The target was an SsgA family sporulation/cell division regulator from Nocardiopsis.

Target sequence: MVQNTPAQPITHHIVGMLIGPPDTLVTLALSYDAADPYTASLVFPATEGHPDGVVWDIDRGTLAQGLTRPAGDGDVRVAPHTRHGRNPRASRGIALDFFGPGQFARMVLNQTDLTRFLADTYEAVPSGTEPTRLDVDDTIARLLGAA

Starting binder sequence: DAIALIELALENGDLEGAFETFAEGLLRMTDPAERQAFMRRFSEATKDYEDDDDFFDLFFEYMEKIAEAEQ

This is the structural model for those sequences.
Amino acid sequence: MVQNTPAQPITHHIVGMLIGPPDTLVTLALSYDAADPYTASLVFPATEGHPDGVVWDIDRGTLAQGLTRPAGDGDVRVAPHTRHGRNPRASRGIALDFFGPGQFARMVLNQTDLTRFLADTYEAVPSGTEPTRLDVDDTIARLLGAA
Amino acid sequence: DAIALIELALENGDLEGAFETFAEGLLRMTDPAERQAFMRRFSEATKDYEDDDDFFDLFFEYMEKIAEAEQ
């Protein structure tokens, strides 16, 4: 497989639920740029409380792991969100907990939406190949003043 | 208009119809502010239905449909 054109960012638009009170539906974009291969971004549109919008970066591997088991770092936790766990089909939510400026927030997203997004990202940049996407030669050229 | 149809569906016990009307309405909207206002109104209209056993099954089903249509 040979790609001579710059890869475009992968973007999926989805709807999620911001856990309240009150619980509120929001739109967001899931975004992945192969030039920053370890990072997935959640892009939230402007709201009354955040007039410039909000972007949360998360490790792609952490997001993927969180679809099946709790995962996270100090700023974000991802885990299956179970509610009334007697019906396996009802357990399709993924809880994302954000520890941002001013307060804790929780979103619940559709597991299928996250899986589809991540599948696209791993098709573009397979797990374990992330270092091959970094522009090491360009970085070296800038440091040496040779560009 | 779409909110009135949603509220009528809820009054008739048609939670699936409410979600279907919501998804159809949202997909017709392109202005982000209009979309957010519509979602807030839907959230308000359905707040008392979150304990219904079918609510979250329908929520995830229709959010998945919206995401598929927007890709």
């Amino acid at each position: 497989m040979v790609q001579n054109t710059p890869a475009q960012p992968i973007t999926h638009h989805i709807v999620g639920m911001l856990i309240g009170p009150p619980d509120t539906l929001v739109t967001l974009a899931l975004s992945y740029d192969a030039a920053d291969p370890y990072t997935a971004s959640l892009v939230f549109p402007a709201t009354e409380g955040h007039p410039d919008g909000v972007v949360w970066d998360i490790d792609r591997g952490t997001l993927a792991q969180g679809l099946t088991r709790p995962a996270g770092d100090g700023d974000v936790r991802v885990a299956p969100h179970t509610r009334h766990g007697r019906n396996p089909r009802a357990s399709r939510g993924i809880a994302l907990d954000f520890f941002g400026p001013g307060q804790f927030a929780r979103m619940v997203l559709n597991q299928t939406d996250l899986t589809r997004f991540l599948a696209d990202t791993y098709e573009a940049v397979p797990s374990g190949t992330e270092p091959t996407r970094l522009d090491v030669d360009d970085t070296i050229a800038r440091l040496l003043g040779a560009a | 208009d779409a909110i009135a149809l949603i509220e009528l569906a809820l009054e008739n016990g048609d939670l699936e119809g409410a979600f279907e009307t919501f998804a159809e309405g949202l997909l017709r909207m392109t202005d982000p502010a209009e979309r957010q206002a519509f979602m807030r109104r839907f959230s308000e209209a359905t707040k008392d239905y979150e304990d219904d056993d079918d609510f979250f099954d329908l929520f995830f089903e229709y959010m998945e449909k919206i995401a598929e249509a927007e890709q």

Every structure and change in binding described here came from a computational model of the complex, and none was measured.

## Variant 1: M39L

M39L was predicted to stabilize the complex and became the working design. In the binder's third helix, leucine lay against target Leu25, Val26 and Thr27, just as methionine had. The branched, less flexible side chain may have suited this strand better, but the contacts did not explain the gain.

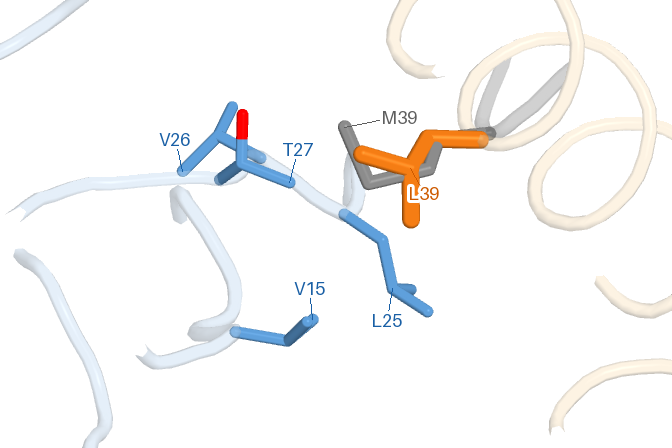
M39L is shown beside target Leu25, Val26 and Thr27, with the old side chain in gray, the new one in orange and the target's residues in blue. Here and below, any dashes link polar atoms that lie close in one sampled model; the text counts only contacts that most of the models share.

## Variant 2: F56W

Predicted affinity increased with F56W, which joined M39L in the working design. Tryptophan, in the fourth helix, kept phenylalanine's contacts with target Met17 and Arg83, and its larger ring plausibly covered more of those long side chains. Nearby, binder Phe55 reached Met17, Ser43 met target Thr24, and Glu50 formed a hydrogen bond to the backbone of target Asp23.

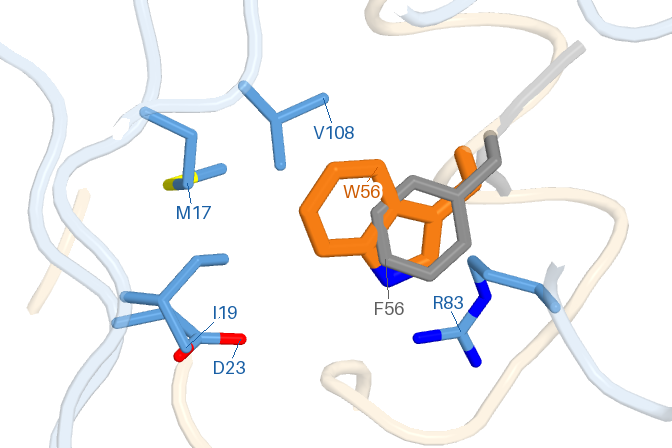
F56W is shown with target Met17, Ile19, Asp23, Arg83 and Val108.

## Variant 3: S43L

S43L was predicted to be severely damaging and was discarded. Binder Ser43, in the third helix, had touched target Thr24 and hydrogen bonded to the backbone of Leu25. Leucine cannot make that side-chain bond and needs more room, which may explain why the model found no reliable placement for the binder.

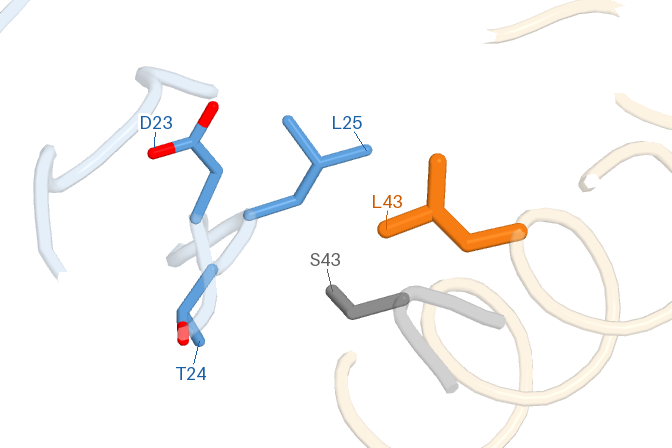
S43L is shown with target Asp23, Thr24 and Leu25.

## Variant 4: S43H+F59M

S43H+F59M was computed to be unfavorable, so neither mutation was kept. Binder His43 hydrogen bonded to the backbone of target Asp23, where serine had bonded to that of Leu25. In the fourth helix, Phe59 had covered target Gly16, Met17 and Leu25, whereas methionine reached only Leu25. Either the relocated bond or the reduced packing could have been responsible.

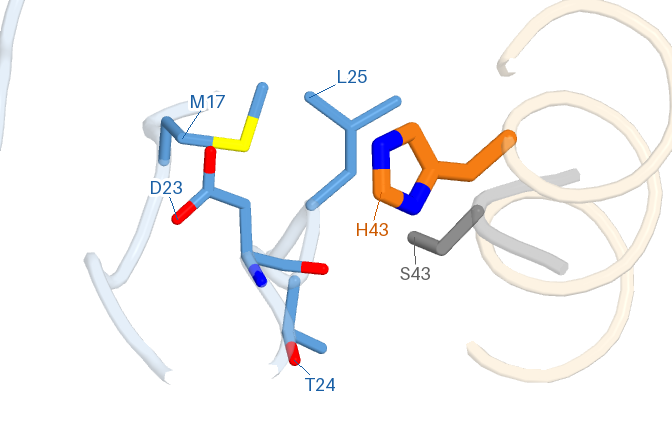
S43H is shown with target Met17, Asp23, Thr24 and Leu25.

## Variant 5: L39M

Restoring methionine with L39M lowered predicted affinity, and leucine stayed. Both side chains again contacted target Leu25, Val26 and Thr27, although binder Ser43 lost Thr24 and Glu50 lost its bond to the target's Asp23 backbone. The preference for leucine thus held with Trp56 present, perhaps through a subtle effect on how the helix sat.

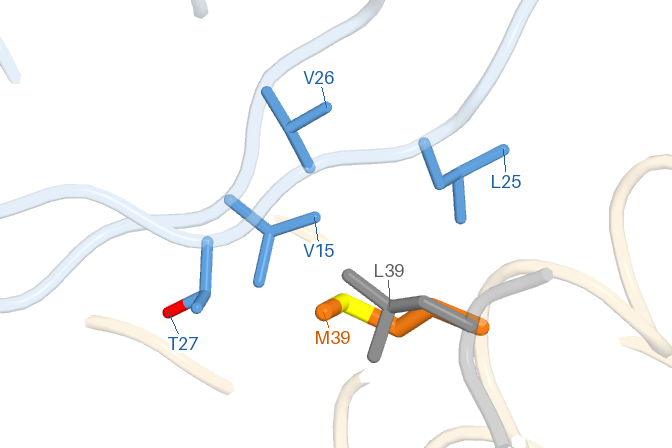
L39M is shown with target Val15, Leu25, Val26 and Thr27.

## Variant 6: L26E

L26E was predicted to destabilize the complex and was dropped. Binder Leu26, in the second helix, only grazed target Val15, and glutamate made similarly faint contact with Val15 and Thr27. These contacts explained little. A charge may have disturbed the binder's own packing, since its Ser43 and Glu50 also lost interactions with the target.

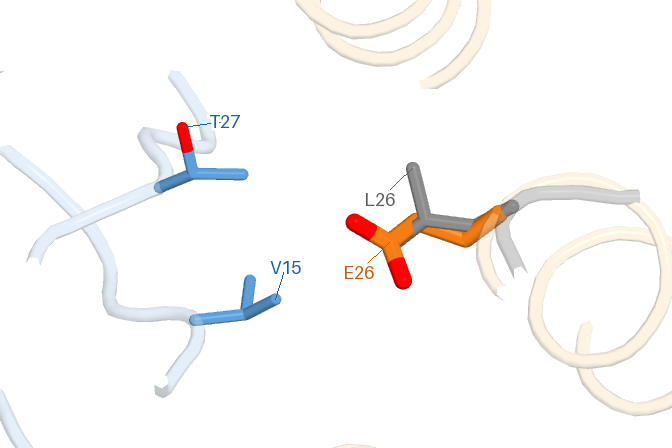
L26E is shown with target Val15 and Thr27.

## Variant 7: F60V

Predicted affinity fell sharply with F60V, which was rejected. From the fourth helix, binder Phe60 had spread across target Arg92, Gly93, Val108 and Asn110. Valine kept the Arg92 contact and the hydrogen bond from the binder's main chain to Asn110. It apparently gave up the rest of the ring's packing without offering any interaction in return.

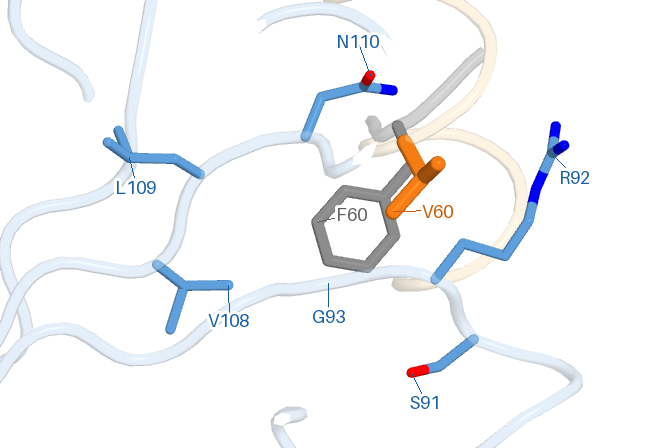
F60V is shown with target Arg92, Gly93, Val108 and Asn110.

## Variant 8: S43L+E64S

S43L+E64S was computed to be highly unfavorable and was set aside. The binder shifted on the target, and its Leu43 lay against target Met17 and Asp23, without serine's bond to Leu25. In the fourth helix, Glu64 had touched target Thr112 and formed salt bridges with Arg92 and Arg116, while serine made no lasting contact. S43L had already been very damaging alone in the predictions, so the cost of E64S remained unclear.

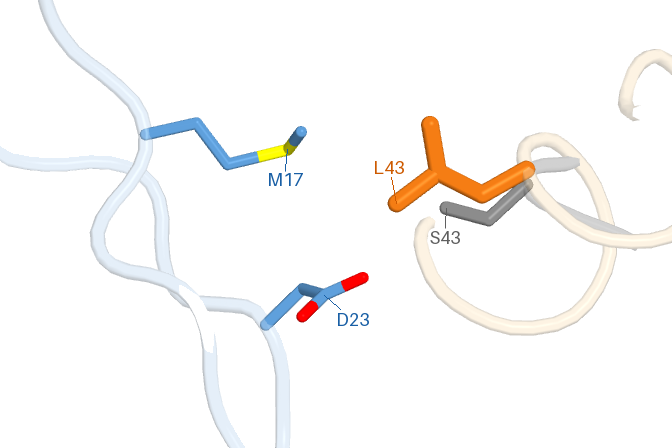
S43L is shown with target Met17 and Asp23, with the old binder laid onto the new pose.

## Variant 9: W56Q

W56Q was predicted to destabilize the complex greatly, so tryptophan remained. Glutamine still touched target Arg83 but no longer Met17, and binder Phe55 lost Met17 as well. A narrow, polar side chain was probably a poor substitute for a broad ring against methionine.

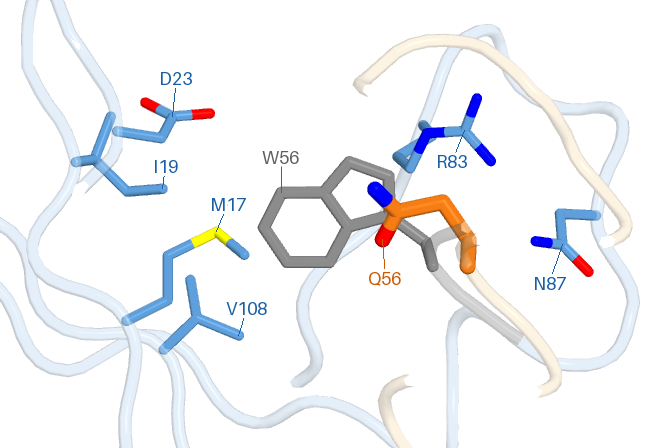
W56Q is shown with target Met17, Ile19, Asp23 and Arg83.

## Variant 10: L26N+F60D

L26N+F60D brought a large decrease in predicted affinity and was not retained. Binder Asn26, like leucine, only brushed target Val15. Binder Asp60 gained a salt bridge with target Arg83 and kept the Arg92 contact and main-chain bond to Asn110, but lost the packing on Gly93, Val108 and Asn110. Placing a charge on that partly nonpolar patch may have been costly, though L26N could also have contributed.

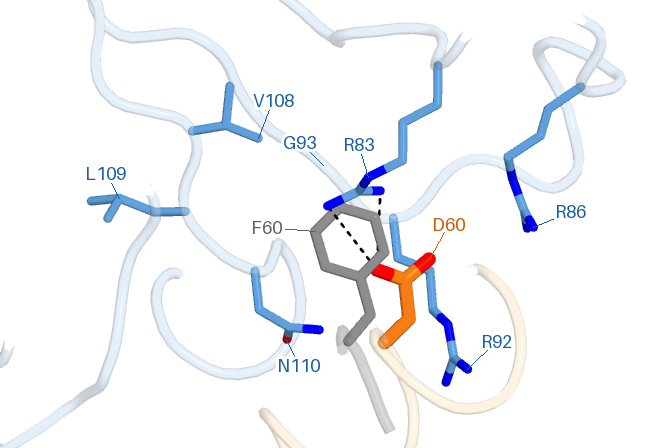
F60D is shown with target Arg83, Arg92, Gly93, Val108 and Asn110.

## Variant 11: W56P

W56P was predicted to be very damaging and was discarded. No dependable bound arrangement emerged. Proline removed the ring that had rested on target Met17 and Arg83, and it may also have distorted the binder's fourth helix, since it lacks the backbone NH used in helical hydrogen bonds.

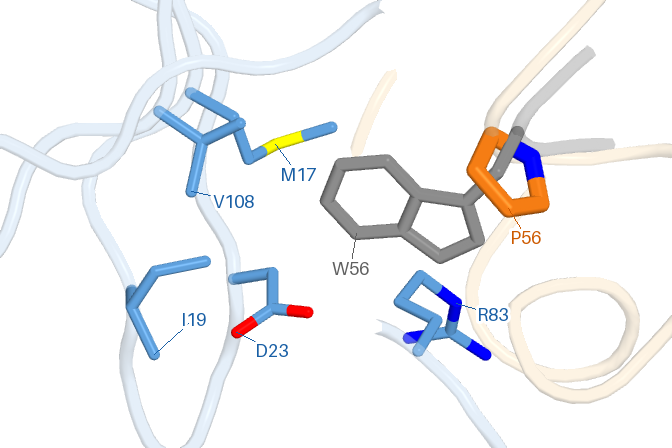
W56P is shown with target Met17, Ile19, Asp23 and Arg83, with the variant laid onto the earlier design's pose.

## Variant 12: L39K+E64S

L39K+E64S was computed to be strongly unfavorable, leaving the working design unchanged. The model could not position this variant with confidence. Lysine put a charge where binder Leu39 had met target Leu25, Val26 and Thr27, while serine removed the carboxylate that had paired with target Arg92 and Arg116. Either change could plausibly have disrupted the interface.

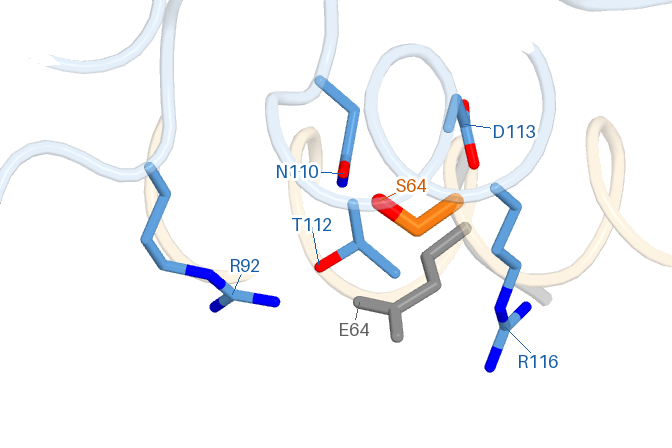
E64S is shown with target Arg92, Thr112 and Arg116, with the variant laid onto the earlier design's pose.

## Variant 13: E50R+F60N

E50R+F60N was predicted to be advantageous, and both mutations entered the working design. Binder Glu50, in the loop before the fourth helix, had held its negative charge close to target Asp23. Arginine replaced that likely repulsion with a salt bridge and also lay against target Met17.

Binder Asn60 gave up the ring's contact with target Val108 but packed against Ser91 and Arg92. Its side chain hydrogen bonded to the Gly93 backbone and to Asn110, which valine and aspartate had not done, and the main-chain bond to Asn110 persisted. Binder Asp51 and Asp53 also engaged target Arg83 and Gly85, respectively. Both mutations made chemical sense, but neither was tested alone.

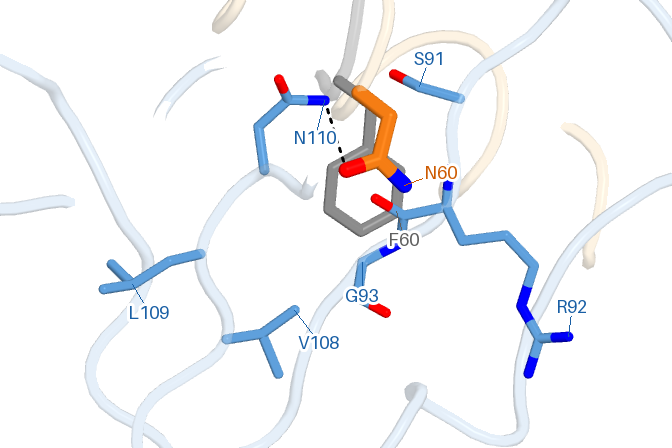
F60N is shown with target Ser91, Arg92, Gly93, Val108 and Asn110.

## Variant 14: F59W+N60Q

Predicted affinity dropped steeply with F59W+N60Q, and the pair was rejected. Binder Trp59 kept phenylalanine's contacts with target Gly16, Met17, Leu25 and Val108 and extended to Leu109 and Asn110. The longer Gln60 still bonded to Asn110 but lost the Gly93 bond and the Ser91 contact, while binder Asp51 lost its salt bridge with target Arg83. Enlarging adjacent residues may have crowded the site despite the added contacts.

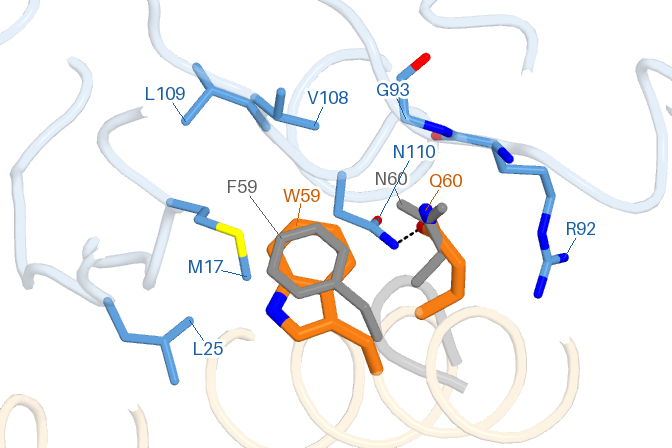
F59W+N60Q is shown with target Met17, Leu25, Gly93, Val108, Leu109 and Asn110.

## Variant 15: F59H

F59H was predicted to destabilize the complex, so phenylalanine stayed. Histidine retained target Met17 but lost Gly16, Leu25 and Val108, and the binder's neighboring Asn60 lost its side-chain bonds to target Gly93 and Asn110. The smaller, polar ring seemed to fill this hydrophobic patch poorly.

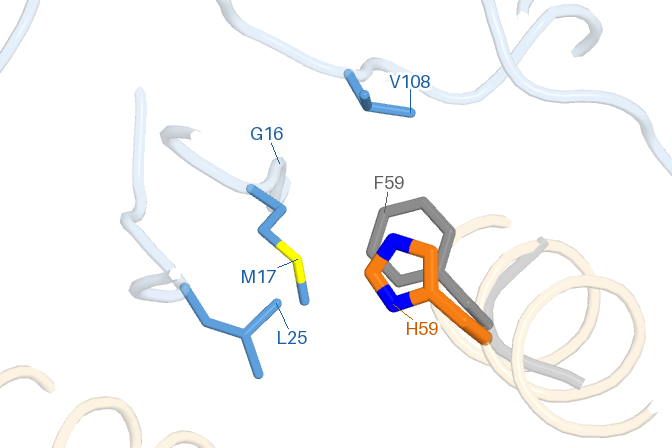
F59H is shown with target Gly16, Met17, Leu25 and Val108.

## Variant 16: A67M

A67M was computed to be unfavorable and was not kept. Late in the fourth helix, binder Ala67 had made only slight contact with target His13, Ile14 and Asp113. Methionine pressed against Asp113 and Arg116, and binder Gln71 lost its contact with target His12. Nonpolar bulk between charged residues probably offered little and may have nudged the binder's end away.

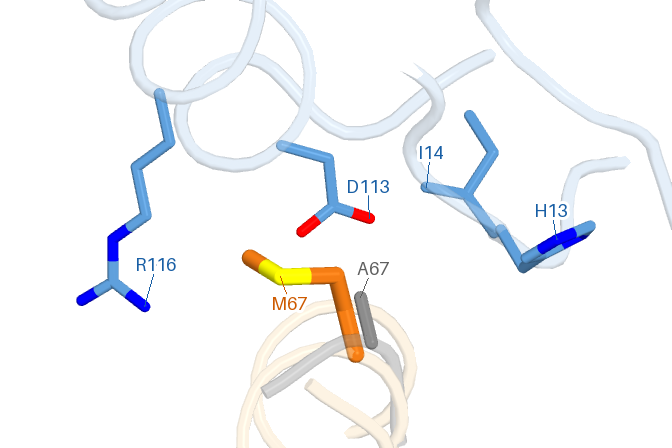
A67M is shown with target His13, Ile14, Asp113 and Arg116.

## Variant 17: D57S+E64N

D57S+E64N decreased predicted affinity, and both acidic residues were retained. Binder Asp57, in the fourth helix, had hydrogen bonded to the backbone of target Gly85, Arg86 and Asn87, whereas serine only skimmed Ala90 and Ser91. Binder Asn64 kept the contact with target Thr112 and bonded to Asp113, but lost glutamate's Ser91 bond and Arg116 salt bridge. Carboxylates seemed to suit this arginine-rich surface, although the two effects could not be separated.

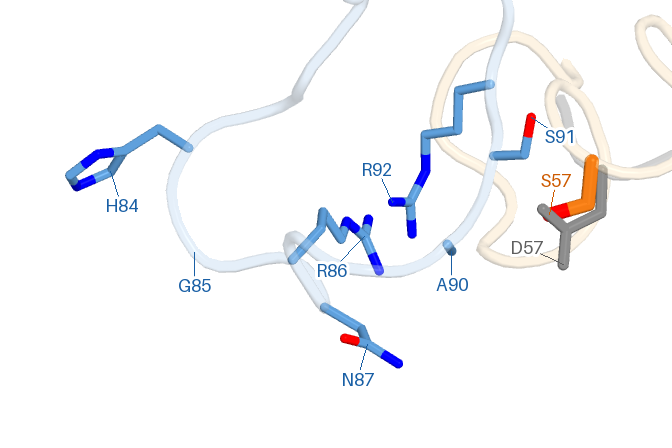
D57S is shown with target Gly85, Arg86, Asn87, Ala90 and Ser91.

## Variant 18: E68D

E68D was predicted to be tolerated, with essentially no change, and the working design kept glutamate. Near the end of the binder's fourth helix, either side chain formed a salt bridge with target Arg116. The flexible arginine presumably accommodated the shorter acid.

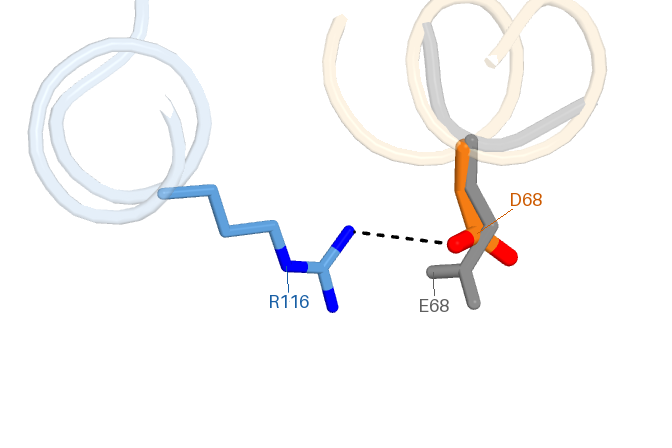
E68D is shown with target Arg116.

## The resulting design

The best design carried M39L+E50R+F56W+F60N. Its predicted binding was far better than that of the starting binder, and its interface was modelled with confidence.

Final binder sequence: DAIALIELALENGDLEGAFETFAEGLLRMTDPAERQAFLRRFSEATKDYRDDDDFWDLFNEYMEKIAEAEQ

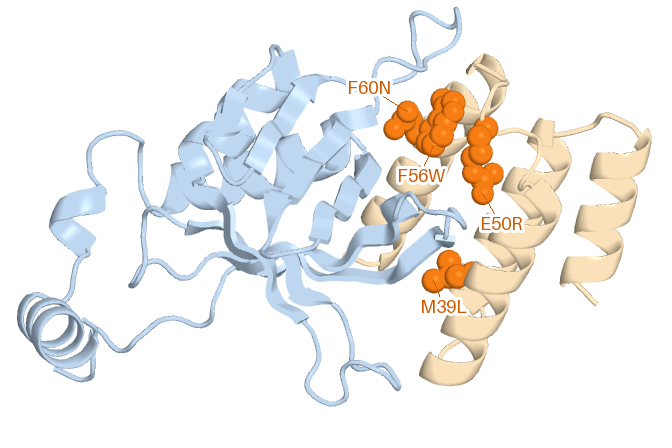
The whole final complex is shown with the target in pale blue, the binder in pale orange and the side chains that differ from the start as orange spheres.

## What the predictions favored

The predictions favored a hydrophobic center over target Met17, Leu25 and Val108. On the binder, that meant leucine at 39, tryptophan at 56 and phenylalanine at 59, supported by Phe22, Phe42 and Phe55, which were never varied. Beside this center, binder position 43 did best as a small serine bonded to the target's Leu25 backbone.

Around it, the preferred side chains matched the target's polar groups. Binder Arg50 paired with target Asp23, and binder Asn60 bonded to Gly93 and Asn110, though their benefit was seen only together. Acidic binder residues faced the target's basic side: Asp51 and Asp53 at Arg83, Asp57 at the backbone from Gly85 to Asn87, and Glu64 and either acid at 68 at Arg116.

The predictions argued against leucine at binder position 43, methionine at 67, glutamate at 26, glutamine or proline at 56, histidine at 59 and valine at 60. Combinations that put a charge at 39 or 60, enlarged both 59 and 60, or removed the acids at 57 and 64 also fared poorly. Added bulk was favored at 56, but elsewhere it was safer to preserve the close fit and the hydrogen bonds to the target's backbone.